# A minibinder at the surface of a response regulator

The target is a response regulator transcription factor from the Terrabacteria group, possibly just one domain of the protein. Its site spans a helical stretch from Pro19 to Ala32, a strand bearing Trp35 and Thr36, the region from Leu121 to Asp124, and residues near the N-terminus.

Target sequence: MVGRRSSHRPHLLIVGDDPDLAGFLAEGLLLAGFWTSTVASPFQALEVFRLRSFDLVLLDAGLGGFGAIELLRRLRGRSDRAATGVRRTDIPILLVLAEPGEVEAEVAATAGADGLLAAPLELDEIAPRIFAVIDGWRAAHPDRRWANEAALSPDHPSPTP

Starting binder, 63 residues: MSRRIRKLVRYMRRRYGAKRFKFRVDGIEFELRVDEESIRPLLDDMRRAQSKDDYVEIFRADD

This is the structural model for those sequences.
Amino acid sequence: MVGRRSSHRPHLLIVGDDPDLAGFLAEGLLLAGFWTSTVASPFQALEVFRLRSFDLVLLDAGLGGFGAIELLRRLRGRSDRAATGVRRTDIPILLVLAEPGEVEAEVAATAGADGLLAAPLELDEIAPRIFAVIDGWRAAHPDRRWANEAALSPDHPSPTP
Amino acid sequence: MSRRIRKLVRYMRRRYGAKRFKFRVDGIEFELRVDEESIRPLLDDMRRAQSKDDYVEIFRADD
């Protein structure tokens, strides 16, 4: 075992301004085997991506500010309102819906989401699904370091695989 | 809040299958009940461990 960190704890970013939902996800997924960070606005999300790495994003579809779909587009480089200096990311992003149909699946996919998590949100179902999404993505990106490994070094855009 | 904590306690009981669990961080081990009063201090300790990038395990207590 190298060092004291566990490579088995993926680091999730939770983006949401509903404190009950964000708190439930942060606390539940922490207990389920993840590290979690939370931000409450799309502006804070853009800022944190400039500073550190994550293994997956949970994005509350009801996010205020300029909204979840626009944030998703900016993170994927698919926004017509392209902001100079926005760091793009290719890691998995799942939209969290307070109710089925809050966002149409086609709209989410076109904006760059890798899936949807709709209420009711059960940790026994959510946690394995998040692990599975991360595992599938990492099988397609075998040279990508885990976020906790990147925390020993500044996070940088990866070279082309 | 109490509804969120009750959901977390229920999840912990299913995942570990026990009334108690062990939490290990930085070589120090704690044994806690799976109940509403124990979960909040655990979460606080896990958040502190995360900020220090410490190694953390949660596992069954044999009782």

All structures and binding effects here are computed estimates, and none has been tested by experiment. Each mutant is built on the best design so far, called the reference, and compared with it. Substitutions are always in the binder, and target residues are identified as the target's.

## The binder's helices and neighboring loop

Is the mutant with p.Leu43Tyr, p.Gln50Gly, p.Tyr55Glu and p.Ile58Val predicted to be a poorer binder than the reference? Yes, far poorer, and it cannot be placed reliably on the target. In the reference, Leu43 rests against the target's Glu27 and Leu31, while Gln50 lies on the target's Trp35 and hydrogen-bonds to the backbone of its Thr36. Glycine can do neither of glutamine's jobs, and tyrosine may crowd position 43. The other two positions make only slight contact.

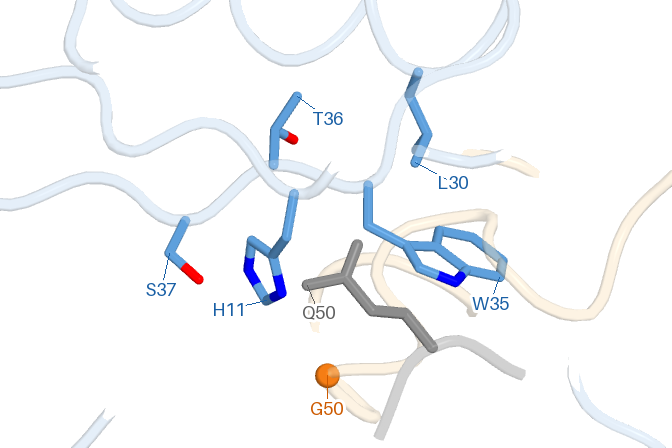
The p.Gln50Gly site near the target's Trp35 and Thr36, with the mutant laid onto the reference pose, the old side chain gray, the new residue orange and target residues blue. Throughout, dashed lines are the polar contacts of just the one model drawn; only those that persist from model to model count as bonds in the text.

With p.Arg4Glu, p.Ile39Phe, p.Ala49Pro and p.Asp54Glu, is predicted binding stronger or weaker? Much weaker, with no dependable bound structure. Arg4 lies over the target's Gly23 and Phe24 and forms a salt bridge with its Glu27, which glutamate would probably repel. The other positions only graze the target, although Pro49 could distort helix 2.

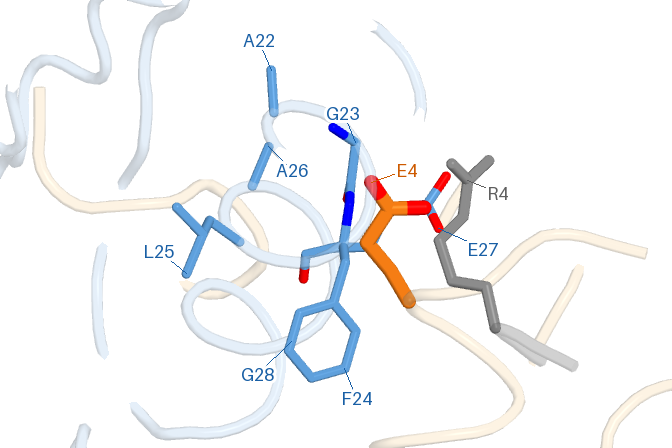
The p.Arg4Glu site by the target's Gly23, Phe24 and Glu27, overlaid on the reference pose.

Which way does predicted affinity move with p.Leu8Phe, p.Asp53Trp and p.Tyr55Ser? Sharply downward, and the binding position becomes uncertain. Leu8 nestles among the target's Phe24, Glu27 and Leu31, where a rigid ring may fit badly. The two loop positions are peripheral, but their effects cannot be separated out.

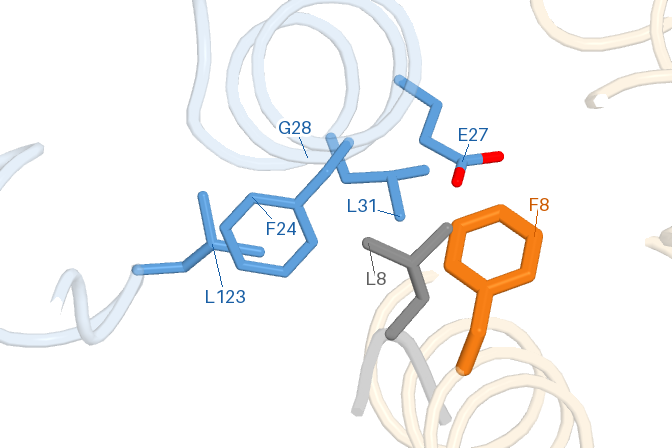
The p.Leu8Phe site among the target's Phe24, Glu27 and Leu31.

Should we expect p.Tyr11Arg, p.Met12Leu, p.Asp53Ser and p.Asp54Gln to leave binding intact or change it? The prediction is a large change for the worse, without a credible complex. Tyr11 covers the target's Ala32, Leu123 and Asp124, and Met12 touches its Leu31. Arginine brings charge to a partly nonpolar patch, and branched leucine may not reproduce methionine's reach.

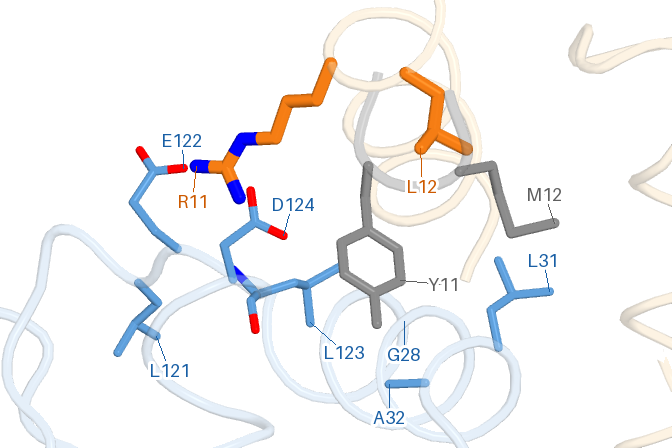
The p.Tyr11Arg and p.Met12Leu sites near the target's Leu31, Ala32 and Leu123, overlaid on the reference pose.

## Helix 1 and the target's Phe24

Is the mutant with p.Lys7Gln, p.Leu8Tyr and p.Arg15Tyr a poorer binder in the model? Yes, far poorer, and its placement is unreliable. Lys7 leans on the target's Phe24, whereas Arg15 only brushes the target's Ala32. Another ring replaces Leu8, again suggesting a poor fit, though the shorter, neutral Gln7 may contribute.

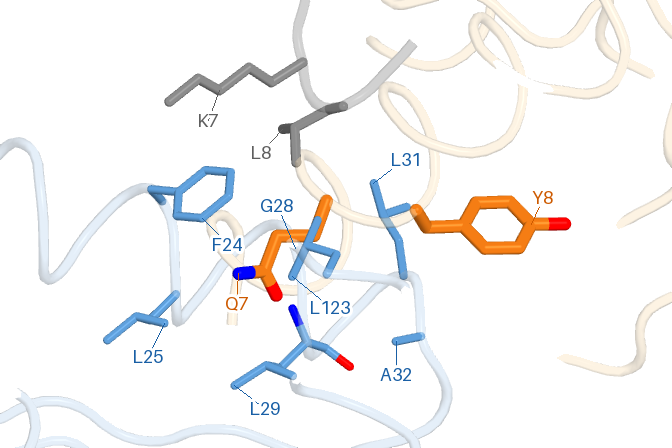
The p.Leu8Tyr and p.Lys7Gln sites near the target's Phe24 and Leu31, overlaid on the reference pose.

Do p.Arg4Tyr, p.Lys7Arg and p.Tyr55Pro make predicted binding stronger or weaker? Stronger. Tyr4 trades the salt bridge with the target's Glu27 for a hydrogen bond and spreads across the target's Asp20, Gly23 and Phe24. Arg7 keeps lysine's contact with that Phe24 and adds a hydrogen bond to the backbone of the target's Leu121, plausibly helped by its longer reach. Pro55 gives up a marginal contact. No single substitution can take the credit, and all three enter the new reference.

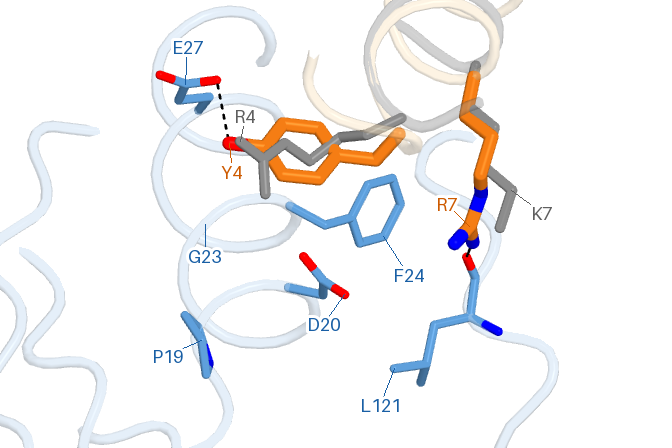
The p.Arg4Tyr and p.Lys7Arg sites with the target's Asp20, Phe24, Glu27 and Leu121.

Where does computed affinity go with p.Leu8Met, p.Ala49Gly, p.Asp53Tyr and p.Glu57Gln? Steeply downward, leaving no trustworthy bound arrangement. Methionine is nonpolar and close to leucine in size, so the target's Phe24 and Leu31 may favor leucine's particular shape. Gly49 could also loosen helix 2, while positions 53 and 57 have little or no contact to lose.

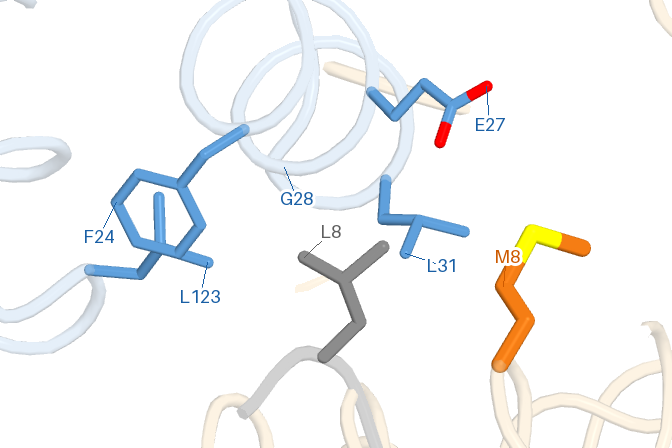
The p.Leu8Met site by the target's Phe24, Glu27 and Leu31, overlaid on the reference pose.

Is binding expected to stay intact or change with p.Arg10Asp, p.Tyr11Phe, p.Leu42Glu and p.Ile58Val? It is predicted to worsen greatly, with no settled position on the target. Tyr11, Leu42 and Ile58 all touch the target's Leu31 in this reference. Glu42 would put a charge beside that nonpolar side chain, Val58 shortens another contact, and Phe11 lacks tyrosine's hydroxyl. Arg10 has no lasting target contact.

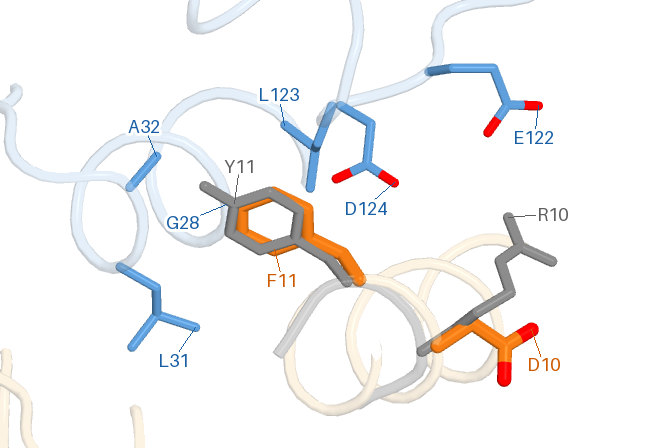
The p.Tyr11Phe and p.Arg10Asp sites with the target's Leu31, Ala32, Leu123 and Asp124.

Does the mutant with p.Tyr4Asp, p.Gln50Glu and p.Asp53Ser come out as a poorer binder in the prediction? Yes, by a wide margin, and its docking is uncertain. Asp4 replaces a broad ring with a short acid near the target's Asp20 and Glu27, probably inviting repulsion. Glu50 keeps glutamine's shape but cannot donate a hydrogen bond to the backbone of the target's Thr36.

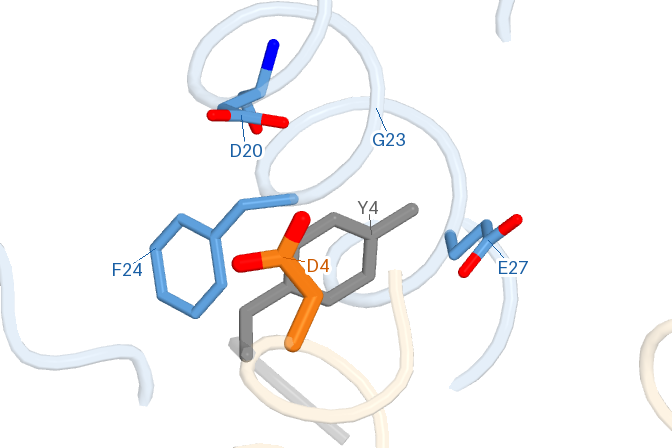
The p.Tyr4Asp site near the target's Asp20, Phe24 and Glu27.

## Helix 2 and the target's strand

For p.Arg10Pro, p.Leu42Tyr and p.Gln50Leu, which word fits the modeled binding, stronger or weaker? Weaker, and greatly so, with no convincing complex. Leu50 has no polar group to offer the target's Thr36, and Tyr42 adds bulk beside the target's Leu31. Although position 10 lies outside the interface, proline there could disrupt helix 1.

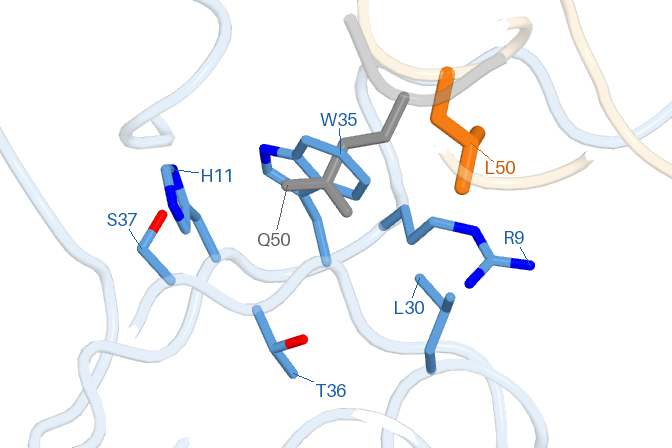
The p.Gln50Leu site beside the target's Trp35 and Thr36.

In which direction do p.Leu43Met, p.Gln50Arg and p.Glu57Asp move predicted affinity? Far downward, and the binder's location is left in doubt. Arginine can donate hydrogen bonds, but may be too long to replace Gln50 at the target's Trp35 and Thr36. Met43 also reshapes the contact with the target's Glu27 and Leu31.

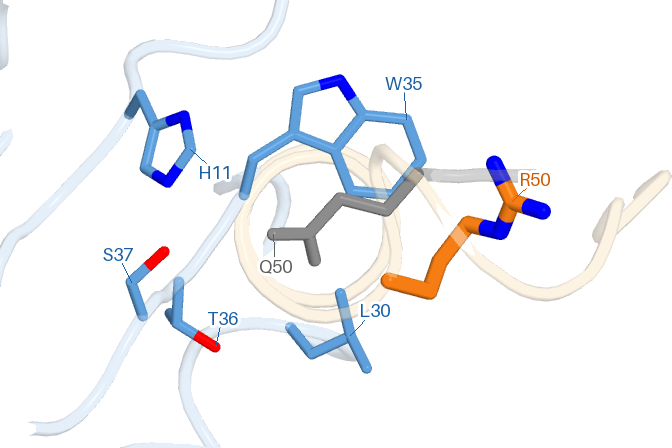
The p.Gln50Arg site near the target's Trp35 and Thr36, overlaid on the reference pose.

Should p.Tyr11Phe, p.Arg47Tyr and p.Val56Glu preserve binding or alter it? They are predicted to weaken it severely, leaving no reliable placement. In this reference, Arg47 lies against the target's Leu30 and hydrogen-bonds to its Thr36, including the backbone, an arrangement tyrosine is unlikely to copy. Glu56 puts a charge where valine meets the target's Arg9 and Trp35. Phe11 again comes with other disruptive changes, so its own cost is unknown.

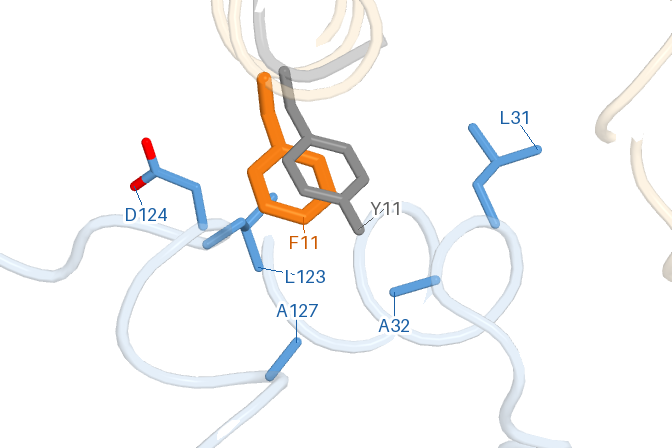
The p.Tyr11Phe site near the target's Leu31, Ala32, Leu123 and Asp124.

## Helix 1 and the binder's body

Is the mutant with p.Arg7Asp, p.Tyr11Ser and p.Pro55Asp a poorer predicted binder? Yes, much poorer. Asp7 still touches the target's Phe24 but loses the hydrogen bond to its Leu121. Ser11 merely skims the target's Glu122 and Leu123, where tyrosine covered a patch from the target's Leu31 to its Asp124. Both side chains appear too short for their jobs. Position 55 stays clear of the target.

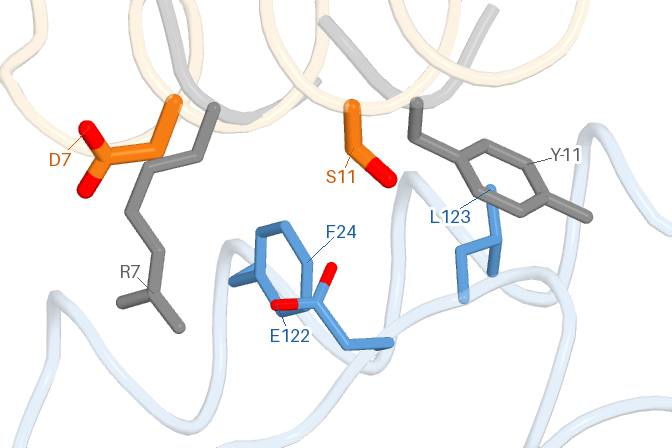
The p.Tyr11Ser and p.Arg7Asp sites with the target's Phe24, Glu122 and Leu123, with the reference laid onto the mutant's pose.

Is computed binding stronger or weaker with p.Tyr4Arg, p.Phe23Val, p.Phe30Thr and p.Ile39Val? Stronger. Arg4 restores the salt bridge with the target's Glu27 and keeps contact with its Gly23 and Phe24. Val23 and Thr30 make no steady target contact, and Val39 only brushes the target's Leu31. Elsewhere, Val56 gains a backbone hydrogen bond to the target's Arg9 and Glu57 meets its Ser7, while Leu42 leaves its Leu31. Smaller side chains may let the binder settle differently, but their effect cannot be separated from the salt bridge's. All four substitutions carry forward into the new reference.

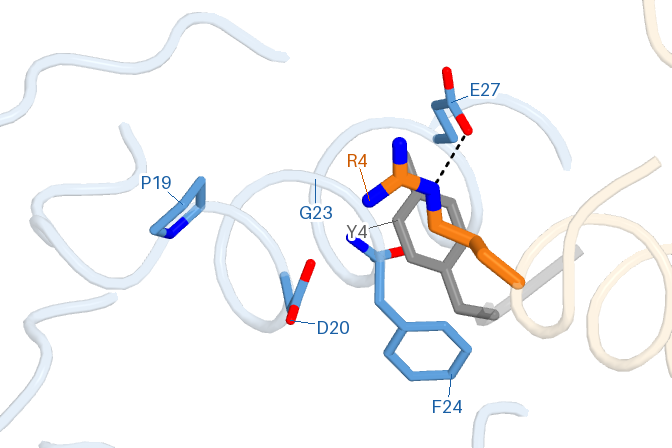
The p.Tyr4Arg site by the target's Gly23, Phe24 and Glu27.

## Around the target's Leu30 and Trp35

Which way does modeled affinity shift with p.Arg7Phe, p.Arg47His, p.Gln50Leu and p.Asp54Val? Downward. Phe7 loses contact with the target's Phe24 and Leu121. His47 and Leu50 both touch the target's Trp35, and Leu50 reaches its Arg9, but the hydrogen bonds to its Thr36 disappear. Ser51 also meets that Trp35, while Val56 stops resting on it and Val54 has no steady contact. The new packing apparently fails to repay these losses.

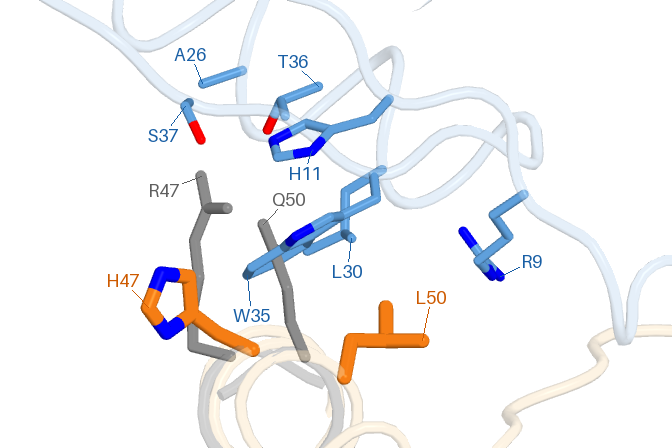
The p.Gln50Leu and p.Arg47His sites near the target's Arg9, Leu30, Trp35 and Thr36.

Should we expect p.Arg15Gln, p.Ala18Glu, p.Met46Ile and p.Asp54Glu to leave binding intact or change it? Predicted binding stays about the same, so the reference is kept. Ile46 retains methionine's contact with the target's Leu30 and adds its Trp35. Leu42 and Leu43 gain contacts with the target's Leu31 and Leu30 respectively, while the other substituted positions contribute little or no contact. The extra packing brings no clear benefit.

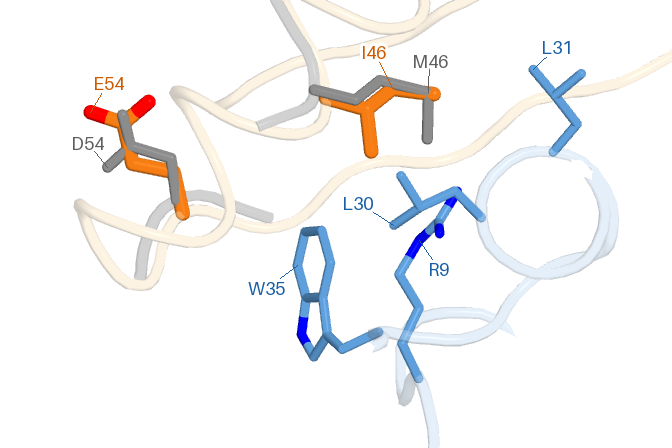
The p.Met46Ile and p.Asp54Glu sites with the target's Leu30 and Trp35.

Is the mutant with p.Arg15Gln, p.Tyr16Phe and p.Met46Ile predicted to bind more poorly? Yes, it is. Ile46 again touches the target's Leu30 and Trp35, and Gln15 now hydrogen-bonds to its Asp124. However, Phe16 loses tyrosine's hydrogen bond to the backbone of the target's Leu31, and Glu57 leaves the target's Ser7. The missing hydroxyl is the likeliest cause, since the previous mutant tolerates the other two substitutions, though it also differs at positions 18 and 54.

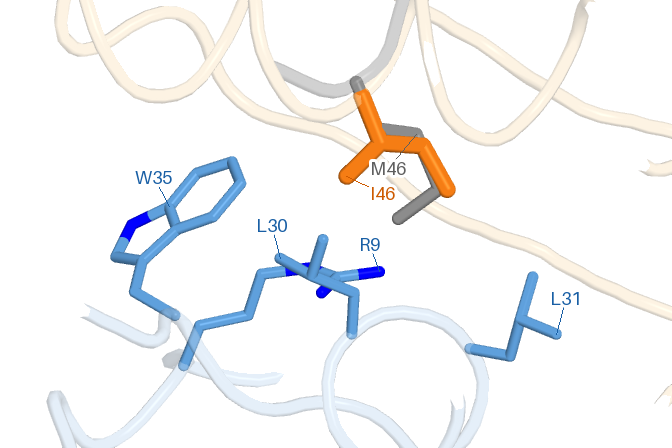
The p.Met46Ile site beside the target's Leu30, Leu31 and Trp35.

With p.Met46Phe, p.Arg47Ile and p.Gln50Met, is stronger or weaker the word for predicted binding? Much weaker, with no dependable docking. Nonpolar side chains at 47 and 50 cannot hydrogen-bond to the target's Thr36 as arginine and glutamine do. Phe46 may also crowd the target's Leu30, where methionine and isoleucine both fit.

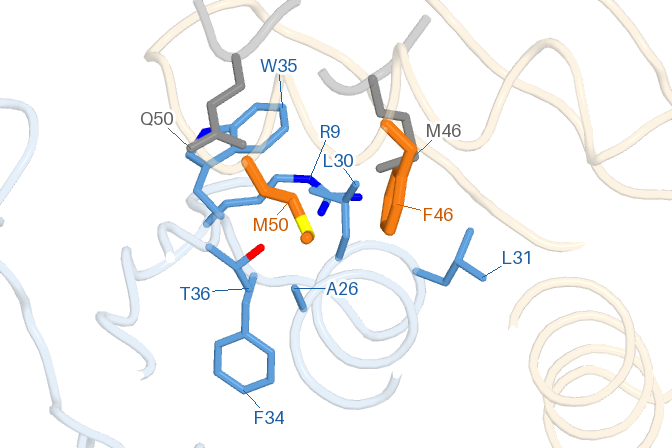
The p.Gln50Met and p.Met46Phe sites near the target's Leu30, Trp35 and Thr36, overlaid on the reference pose.

Where does predicted affinity move with p.Leu43Trp, p.Val56Trp, p.Glu57Lys and p.Ile58Phe? Sharply downward, and no bound structure is convincing. Large rings replace Leu43 and Ile58 against the target's Leu31, and Val56 against its Arg9 and Trp35, probably overfilling the interface. Lys57 also reverses the charge next to the target's Ser7.

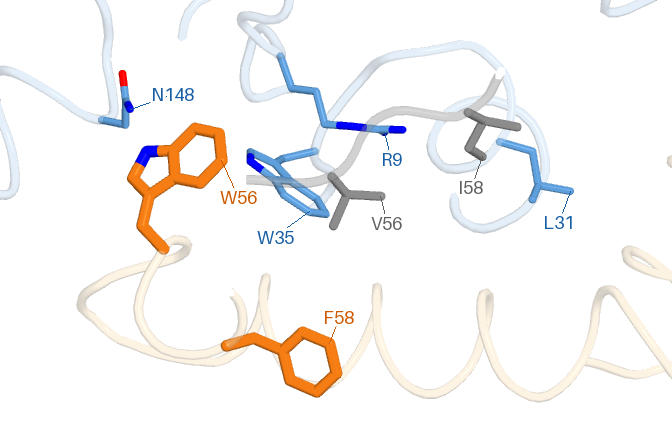
The p.Val56Trp and p.Ile58Phe sites with the target's Arg9, Leu31 and Trp35, overlaid on the reference pose.

## The interface as a whole

The best design carries p.Lys7Arg, p.Phe23Val, p.Phe30Thr, p.Ile39Val and p.Tyr55Pro, with position 4 back at its original arginine. It is predicted to bind far better than the starting binder, and its interface is modeled with confidence.

Final binder: MSRRIRRLVRYMRRRYGAKRFKVRVDGIETELRVDEESVRPLLDDMRRAQSKDDPVEIFRADD

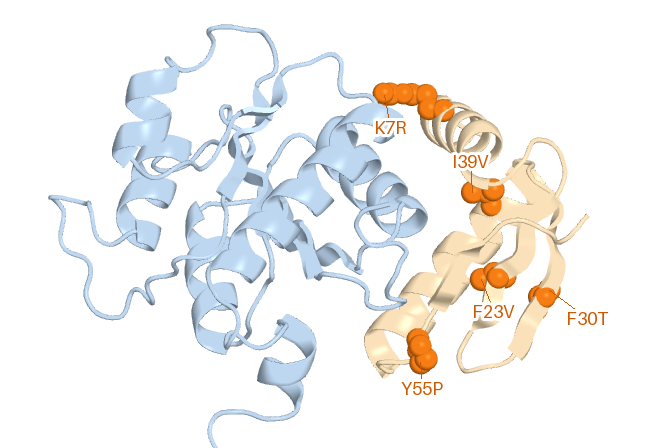
The final complex, with the target pale blue, the binder pale orange and side chains that differ from the start as orange spheres.

Because every mutant combines substitutions, the preferences at single positions are inferences. On helix 1, the predictions favor Arg4 opposite the target's Glu27, with tyrosine also workable, and Arg7 reaching across the target's Phe24 to the backbone of its Leu121. They favor keeping Tyr11 over the target's Ala32 and Leu123, and Tyr16 with its hydroxyl on the backbone of the target's Leu31. Arg14 pairs with the target's Asp124 but is never varied.

At the center, the predictions favor moderately sized nonpolar side chains: Leu8, Met12, Leu43 and Ile58 around the target's Leu31, and methionine or isoleucine at 46 against its Leu30. Along the target's strand, they favor Arg47 and Gln50 as hydrogen-bond partners for Thr36, with compact Val56 beside the target's Arg9 and Trp35.

The changes they disfavor are acids at binder positions 4 and 7, large rings in place of the central aliphatic side chains, proline within the helices, and nonpolar replacements that give up hydrogen bonds to the target's backbone.